# A minibinder against a polyketide cyclase, mutant by mutant

The starting design was an 89-residue helical minibinder that laid its second and fourth helices against a helix of the target, a polyketide cyclase.

Target sequence: MTTNRRTIAATPGEVWDVLADGWLYPLWVVGATRIRDVDDDWPTKGSRIHHSVGAWPVMIDDHTRVLDVVPGRSLTLRARAWPMGEADVVLRLSDVGVETEVTIEEEVVSGPGTLIPSPVTALSLKWRNVETLRRLAFVVEGRRGTPS

Starting binder: QIYTTLEEFKDKMDELVEELAYEDDEDRRDEIEDEIVDVYFNYRDINPELFFEPEELEIRGSSLKVMRIFSYYLMKFLKLYYEYQAAQQ

Folding the sequences together gives this model.
């Protein structure tokens, strides 16, 4: 289990609004390329984001599925990742005053990726998820900075 | 700490990768991993042209150049890690 955290200058509700909009997924999730569809009830348990990964001539249609949700507080996802198999991702939101601490935990749970030595996967996931949380902060804080 | 020259960046990354490869304590490994990632991204933020082509500056983390730089240190870590594990047999 690899953990990253970041404080975002927004309320938990403002962060949640981004997580709950599945069409925003490619703006902040590193490696997400094209969204084909988002289930109407995202992010309820069992709902999916349908996306594609790869390069011609090998394109793989993947999905990310909600395993569990506590609205406004946590989201647990099963991501189908390209050749490595599947990973479990847990996003948690904590109110830390006028800001929100977002925690992302990730672990490869099935497929060839489970054969990679744990220290290698830990470093790789930490590296990727720093960027993911930086992008999430950018999206969330950018929406706050655009008054209607 | 922010490292501003390429030589300082390489020296620090090499130091941390070696430290990580020899560390057995899970909590200490976690701290070293965090520091590796911090040093990498802080230097990337200062010197984006070393990590991205001009047209790639908007697509971070997926550039082949970014992948090569990170993969280089990942492979150095992996080599030292397996050498250390073999020596403990």
């Amino acid at each position: 289990m690899t953990t990253n955290r970041r404080t975002i200058a927004a309320t938990p509700g403002e962060v949640w609004d981004v997580l709950a909009d599945g069409w925003l997924y490619p703006l902040w999730v590193v490696g997400a390329t094209r969204i084909r569809d988002v289930d109407d009830d995202w992010p309820t348990k069992g709902s999916r984001i349908h996306h594609s990964v790869g390069a011609w001539p090998v394109m793989i249609d993947d999905h990310t599925r909600v395993l569990d949700v506590v609205p406004g507080r946590s989201l647990t996802l099963r991501a189908r990742a390209w050749p490595m198999g599947e990973a479990d991702v847990v996003l948690r939101l904590s109110d830390v005053g006028v800001e929100t601490e977002v925690t992302i935990e990730e672990e490869v749970v099935s497929g060839p990726g489970t054969l990679i030595p744990s220290p290698v996967t830990a470093l790789s996931l930490k590296w990727r998820n720093v960027e993911t949380l930086r992008r999430l902060a950018f999206v969330v804080e950018g929406r706050r900075g655009t008054p209607s | 700490q922010i490292y501003t020259t390429l030589e300082e960046f390489k020296d620090k990354m090499d130091e941390l990768v070696e430290e990580l490869a020899y560390e057995d304590d899970e909590d200490r490994r976690d701290e070293i991993e965090d520091e590796i990632v911090d040093v990498y991204f802080n230097y990337r933020d200062i010197n984006p042209e070393l990590f991205f082509e001009p047209e790639e500056l908007e697509i971070r983390g997926s550039s082949l150049k970014v992948m090569r730089i990170f993969s280089y240190y990942l492979m150095k870590f992996l080599k030292l890690y397996y050498e250390y594990q073999a020596a403990q047999q």

All structures and outcomes here were computed rather than measured, with each change in binding reflecting how a structure prediction model rated that variant's interface.

The middle of the interface was hydrophobic. From binder helix 2, Ile36, Val37, Tyr40 and Phe41 covered a patch formed by target Leu123, Trp127 and Val130. From helix 4, Val66, Phe70, Leu74, Phe77 and Leu78 followed the target helix from Trp127 back to Val120 and Pro119.

Charges lined this core. Binder Asp30, Glu33 and Asp34 surrounded target Lys126, while binder Arg44 and Asp45 paired with target Glu131 and Arg134, respectively. Each mutant was made from the best design so far, the incumbent, and compared with it.

## 1. Arg60 to Pro

Binder Arg60 sat in a loop and made a backbone hydrogen bond to target Arg135. With proline there, predicted affinity fell steeply, and the model could not place the binder with confidence. Proline lacks an amide hydrogen and restricts the backbone, so it may have denied the loop the shape needed to meet Arg135.

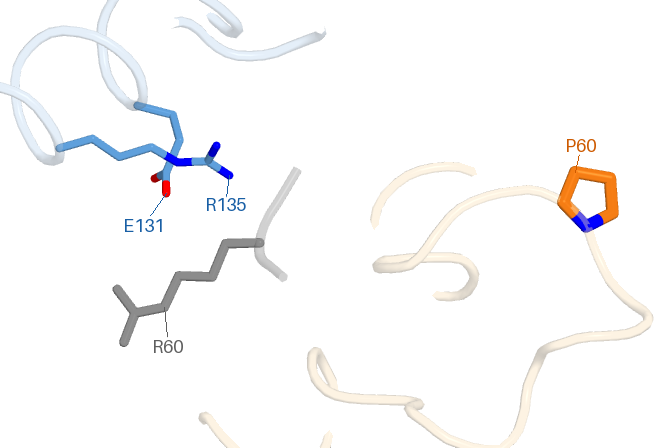
Arg60 to Pro laid onto the earlier design's pose, with the old side chain in gray, the new one in orange, and target Glu131 and Arg135 in blue. Throughout, dashed lines are the polar contacts of just the one model drawn; the text goes by what most predictions agree on, which may be fewer bonds.

## 2. Glu33 to Lys

On binder helix 2, Glu33 lay against target Leu123 and Lys126 and formed a salt bridge with the lysine. Reversing its charge was predicted to diminish binding severely. No reliable pose emerged, but a likely cause was repulsion between the new lysine and target Lys126, in a spot the binder had otherwise lined with acids.

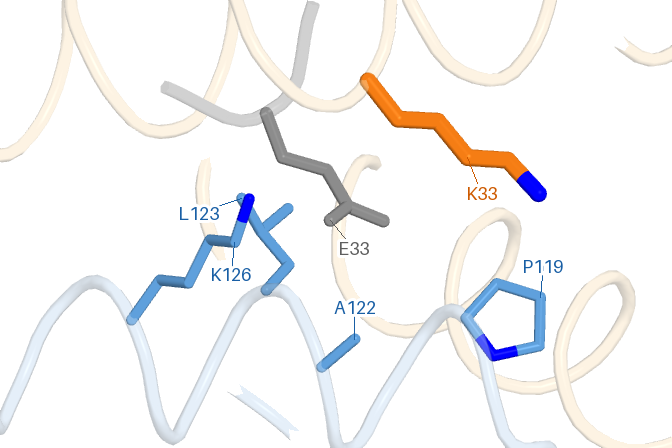
Glu33 to Lys superimposed on the earlier pose, beside target Pro119, Ala122, Leu123 and Lys126.

## 3. Tyr82 to Leu

Tyr82, toward the end of binder helix 4, only grazed target Pro117. Predicted binding was improved with leucine, and this mutant became the incumbent.

Leu82 made no consistent contact with the target, and binder Phe70 lost its packing against target Ser124, so the contacts did not explain the gain. Leucine favors a helical backbone more than tyrosine does and may have steadied this end of the helix.

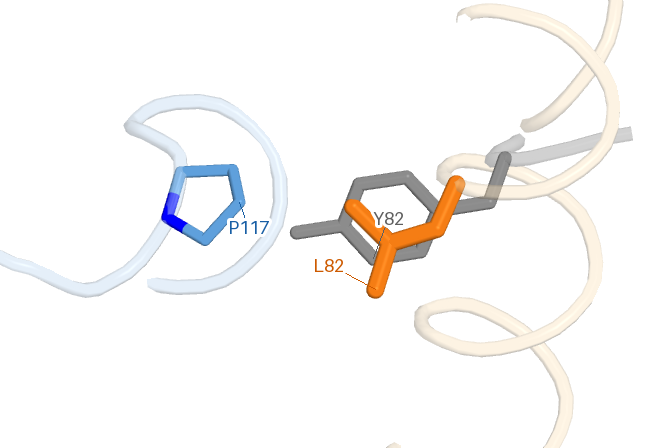
Tyr82 to Leu, shown with target Pro117.

## 4. Glu58 to Pro

Glu58 belonged to binder helix 3 and had no persistent contact with the target. Proline left predicted binding essentially unchanged, and the mutation was not kept. Pro58 brushed target Glu131 and Arg135, apparently too lightly to matter. The contrast with position 60 suggested that the cost of a proline depended on exactly which part of the backbone it constrained.

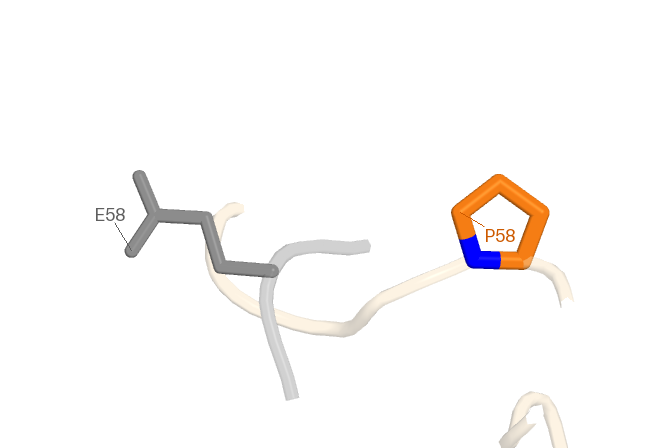
Glu58 to Pro, with the old binder laid onto the new pose and no target residue near enough to draw.

## 5. Glu33 to Asp

This mutation kept the charge of binder Glu33 but shortened the side chain that reached target Leu123 and Lys126. Predicted affinity decreased sharply, leaving no trustworthy model of the complex.

A negative charge was evidently not sufficient here. Aspartate is a poorer helix former than glutamate and holds its carboxylate close to the backbone, so it may have unsettled helix 2 or pressed a charge against the hydrophobic patch.

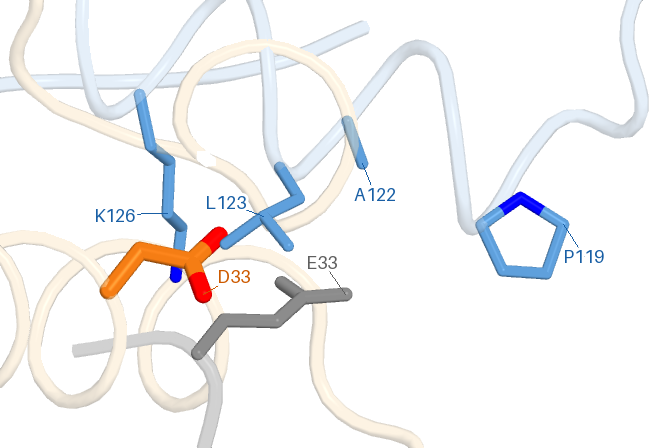
Glu33 to Asp overlaid on the earlier pose, with target Pro119, Ala122, Leu123 and Lys126.

## 6. Phe77 to Tyr

Phe77 on binder helix 4 rested on target Pro119 and Val120. Adding a hydroxyl made little difference to predicted binding, so the incumbent stayed. Tyr77 kept both contacts and also reached target Leu123, while binder Phe70 regained target Ser124. The ring probably did the same job in either residue, with room for the hydroxyl at this end of the interface.

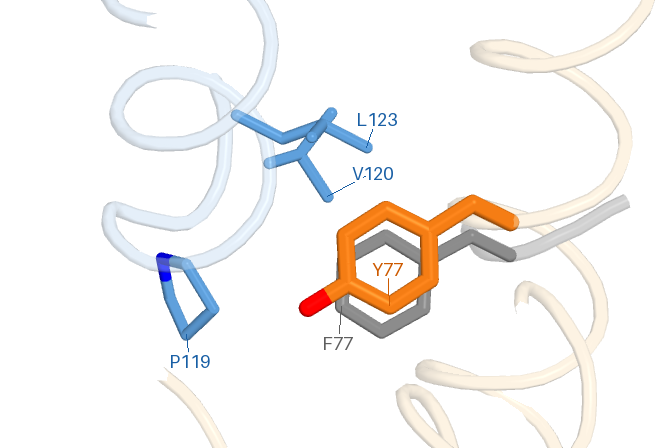
Phe77 to Tyr, with target Pro119, Val120 and Leu123.

## 7. Leu74 to Val

In the incumbent, binder Leu74 extended from helix 4 to target Val120 and Leu123. Predicted binding was greatly reduced by valine, and the binder's position became uncertain. Valine is also hydrophobic, but it is shorter and branches next to the backbone. It plausibly fell short of the target surface while also suiting the helix less well.

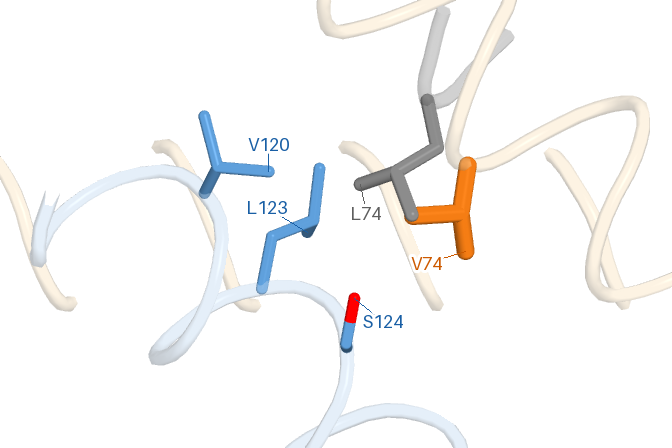
Leu74 to Val placed on the earlier pose, near target Val120, Leu123 and Ser124.

## 8. Phe41 to Ile

The ring of binder Phe41, on helix 2, lay across target Trp127, Val130 and Glu131. When isoleucine took its place, predicted affinity fell a long way. The model offered no dependable pose to inspect, though a compact, branched side chain would be unlikely to span those turns of the target helix as the broad, flat ring had.

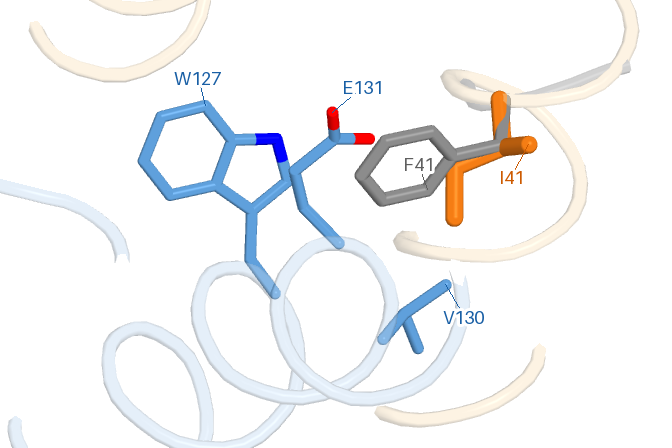
Phe41 to Ile laid onto the earlier pose, with target Trp127, Val130 and Glu131.

## 9. Val37 to Lys

Binder Val37, a helical turn from Phe41, nestled among target Lys126, Trp127 and Val130. Lysine was predicted to diminish binding drastically, and no convincing complex formed in the model. The mutation would have forced a long, charged side chain into a largely nonpolar site, next to the like charge of target Lys126. Either feature could account for the loss.

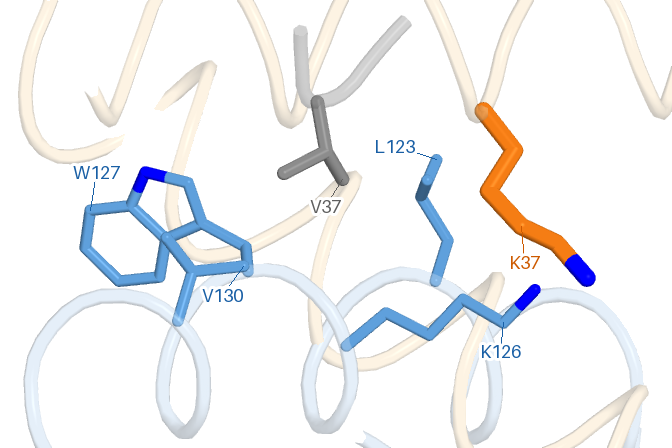
Val37 to Lys on the earlier pose, among target Leu123, Lys126, Trp127 and Val130.

## 10. Val37 to Gln

Here binder Val37, with the same contacts to target Lys126, Trp127 and Val130, gave way to a neutral amide. Predicted affinity again decreased heavily, and the pose could not be trusted. Since glutamine carries no charge, repulsion alone could not explain both results. More likely, the site called for a compact nonpolar group and accommodated long, polar ones poorly.

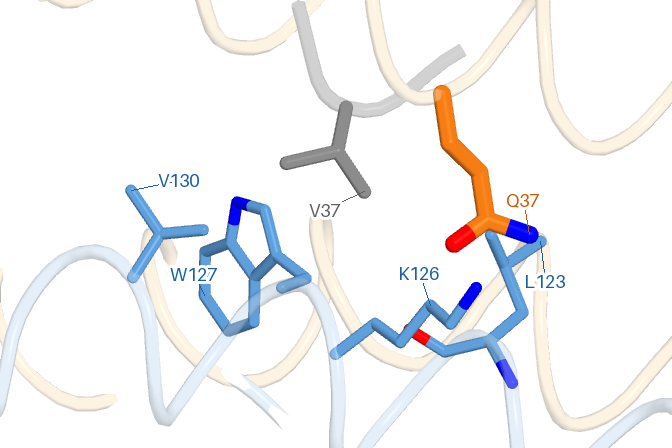
Val37 to Gln superimposed on the earlier pose, with target Leu123, Lys126, Trp127 and Val130.

## 11. Glu33 to Ala

Alanine cut binder Glu33, which touched target Leu123 and was salt-bridged to target Lys126, back to a methyl group. Predicted affinity rose, and the mutation joined Leu82 in the incumbent.

Ala33 still packed against Lys126, although the salt bridge and the Leu123 contact were gone. Binder Asp34 now packed against Lys126 too, and binder Phe70 picked up target Ser124. With Asp30 and Asp34 available to pair with the lysine, the glutamate's charge was probably dispensable. Alanine, small and strongly helix-forming, may have allowed a snug fit without the repulsion of lysine or the helical penalty of aspartate.

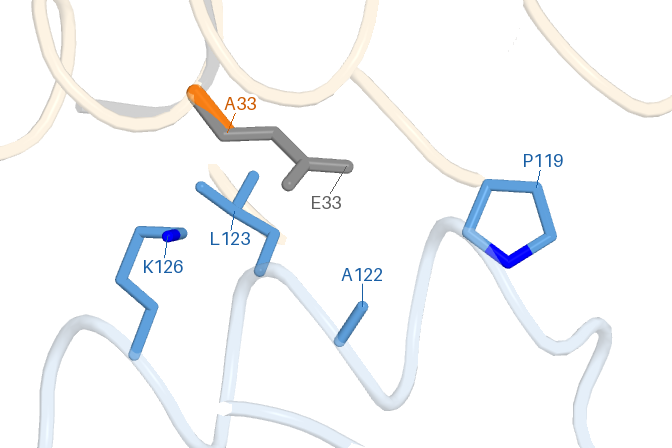
Glu33 to Ala, beside target Pro119, Ala122, Leu123 and Lys126.

## 12. Tyr73 to Val

Tyr73 sat on binder helix 4 without any lasting contact with the target. Predicted binding was reduced with valine, and the mutant was set aside.

Val73 did not engage the target either, but its neighbors suffered: binder Phe70 lost target Ser124, and binder Leu74 lost target Val120. The tyrosine may have supported these interface residues, or valine may have disturbed the helix that carried them.

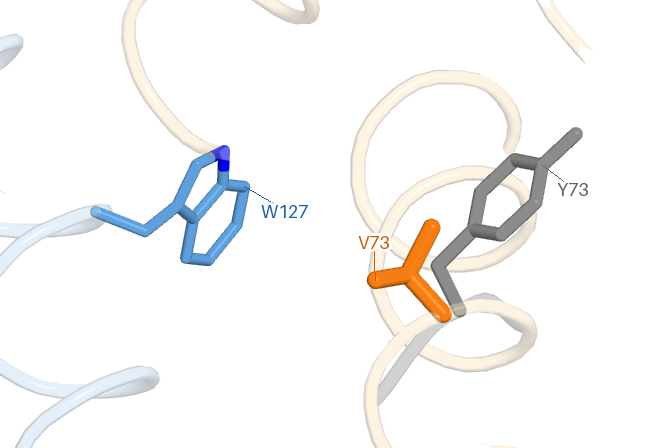
Tyr73 to Val, shown with target Trp127.

## 13. Val66 to Asp

Val66 on binder helix 4 had touched target Trp127 in the starting design but no longer did so consistently in the incumbent. Aspartate was predicted to boost binding, and it was carried forward with Ala33 and Leu82.

Asp66 made only glancing contact with Trp127, and binder Phe70 lost target Ser124, so the contacts gave no clear reason. An acid might have suited the early part of the helix, or complemented the arginines on this stretch of the target, but no new salt bridge appeared.

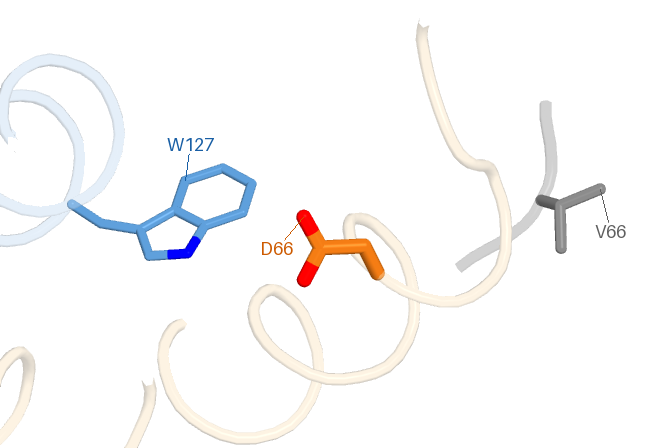
Val66 to Asp near target Trp127, with the old binder laid onto the new pose.

## 14. Phe70 to Thr

Binder Phe70, on helix 4, bridged target Leu123 and Trp127. With the much smaller threonine, predicted affinity held about level, and the incumbent kept its phenylalanine.

Thr70 retained only the Trp127 contact. Around it, binder Met13, Ile36 and Tyr73 came into contact with that tryptophan, while binder Met67 lost touch with it. This repacking may have made up for the missing ring.

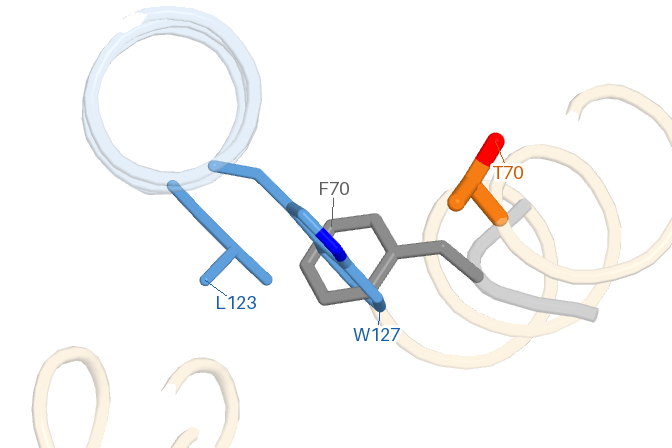
Phe70 to Thr, with target Leu123 and Trp127.

## 15. Arg44 to Tyr

Arg44 on binder helix 2 formed a salt bridge with target Glu131 while lying close to the like charge of target Arg134. Tyrosine brought a large fall in predicted affinity, and the model no longer settled on a credible pose. Losing the pairing with Glu131 seemingly outweighed any relief from Arg134, although a poor fit of the bulky ring could also have contributed.

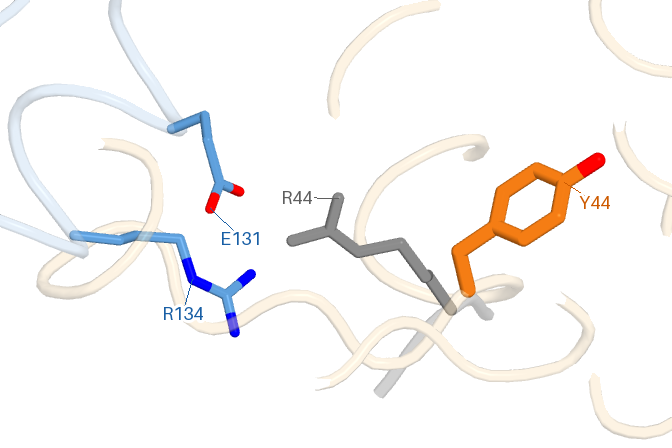
Arg44 to Tyr overlaid on the earlier pose, beside target Glu131 and Arg134.

## 16. Phe41 to Tyr

In this incumbent, binder Phe41 contacted target Trp127, Val130, Glu131 and Arg134. Predicted binding was much reduced when the ring gained a hydroxyl.

Tyr41 hydrogen-bonded to the backbone of Trp127 and still packed against Trp127, Val130 and Glu131. However, it lost Arg134, and binder Phe70 lost target Leu123. The new bond probably failed to repay the cost of burying a polar group and shifting the surrounding packing. Taken with the isoleucine mutant, this suggested a site closely matched to phenylalanine.

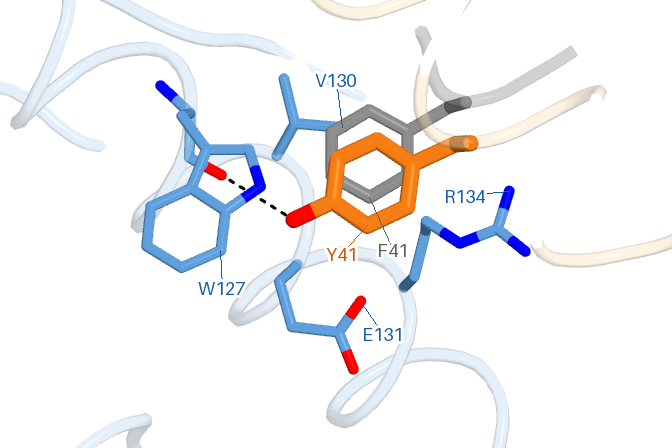
Phe41 to Tyr, among target Trp127, Val130, Glu131 and Arg134.

## The best design

The best design was mutant 13, which combined Tyr82 to Leu, Glu33 to Ala and Val66 to Asp. Its predicted binding was greatly improved over the start, and its interface was modelled with confidence.

Final binder: QIYTTLEEFKDKMDELVEELAYEDDEDRRDEIADEIVDVYFNYRDINPELFFEPEELEIRGSSLKDMRIFSYYLMKFLKLYLEYQAAQQ

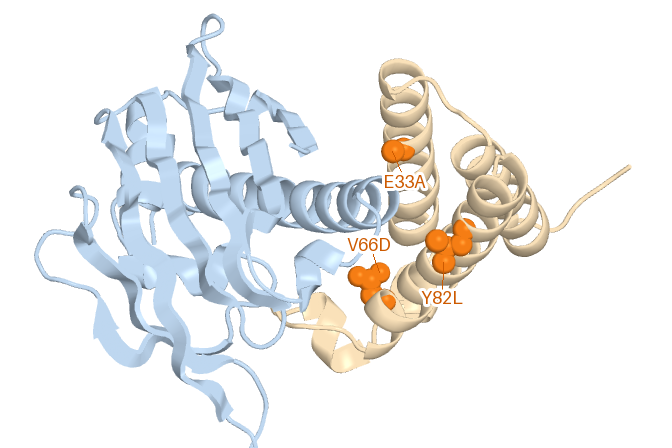
The whole final complex, with the target in pale blue, the binder in pale orange, and side chains that differ from the start as orange spheres.

## What this target wants from a binder

The predictions favored a closely fitted hydrophobic face over target Val120, Leu123, Trp127 and Val130. On the binder, that meant a compact nonpolar residue at 37, phenylalanine at 41 and the reach of leucine at 74. Positions 70 and 77 were more forgiving, accepting threonine and tyrosine, respectively.

Around that core, the favored design paired binder Arg44 with target Glu131. It also kept binder Asp30 and Asp34 against target Lys126, and binder Asp45 against target Arg134, though those acids were never varied. Binder position 33 did best with alanine. Residues with little direct contact mattered too, with leucine preferred at 82, aspartate at 66 and tyrosine over valine at 73.

On these predictions, the things to avoid in the binder were long polar side chains at 37, isoleucine or tyrosine at 41, valine at 74, lysine or aspartate at 33, tyrosine in place of Arg44, and proline at 60 in the loop that met target Arg135.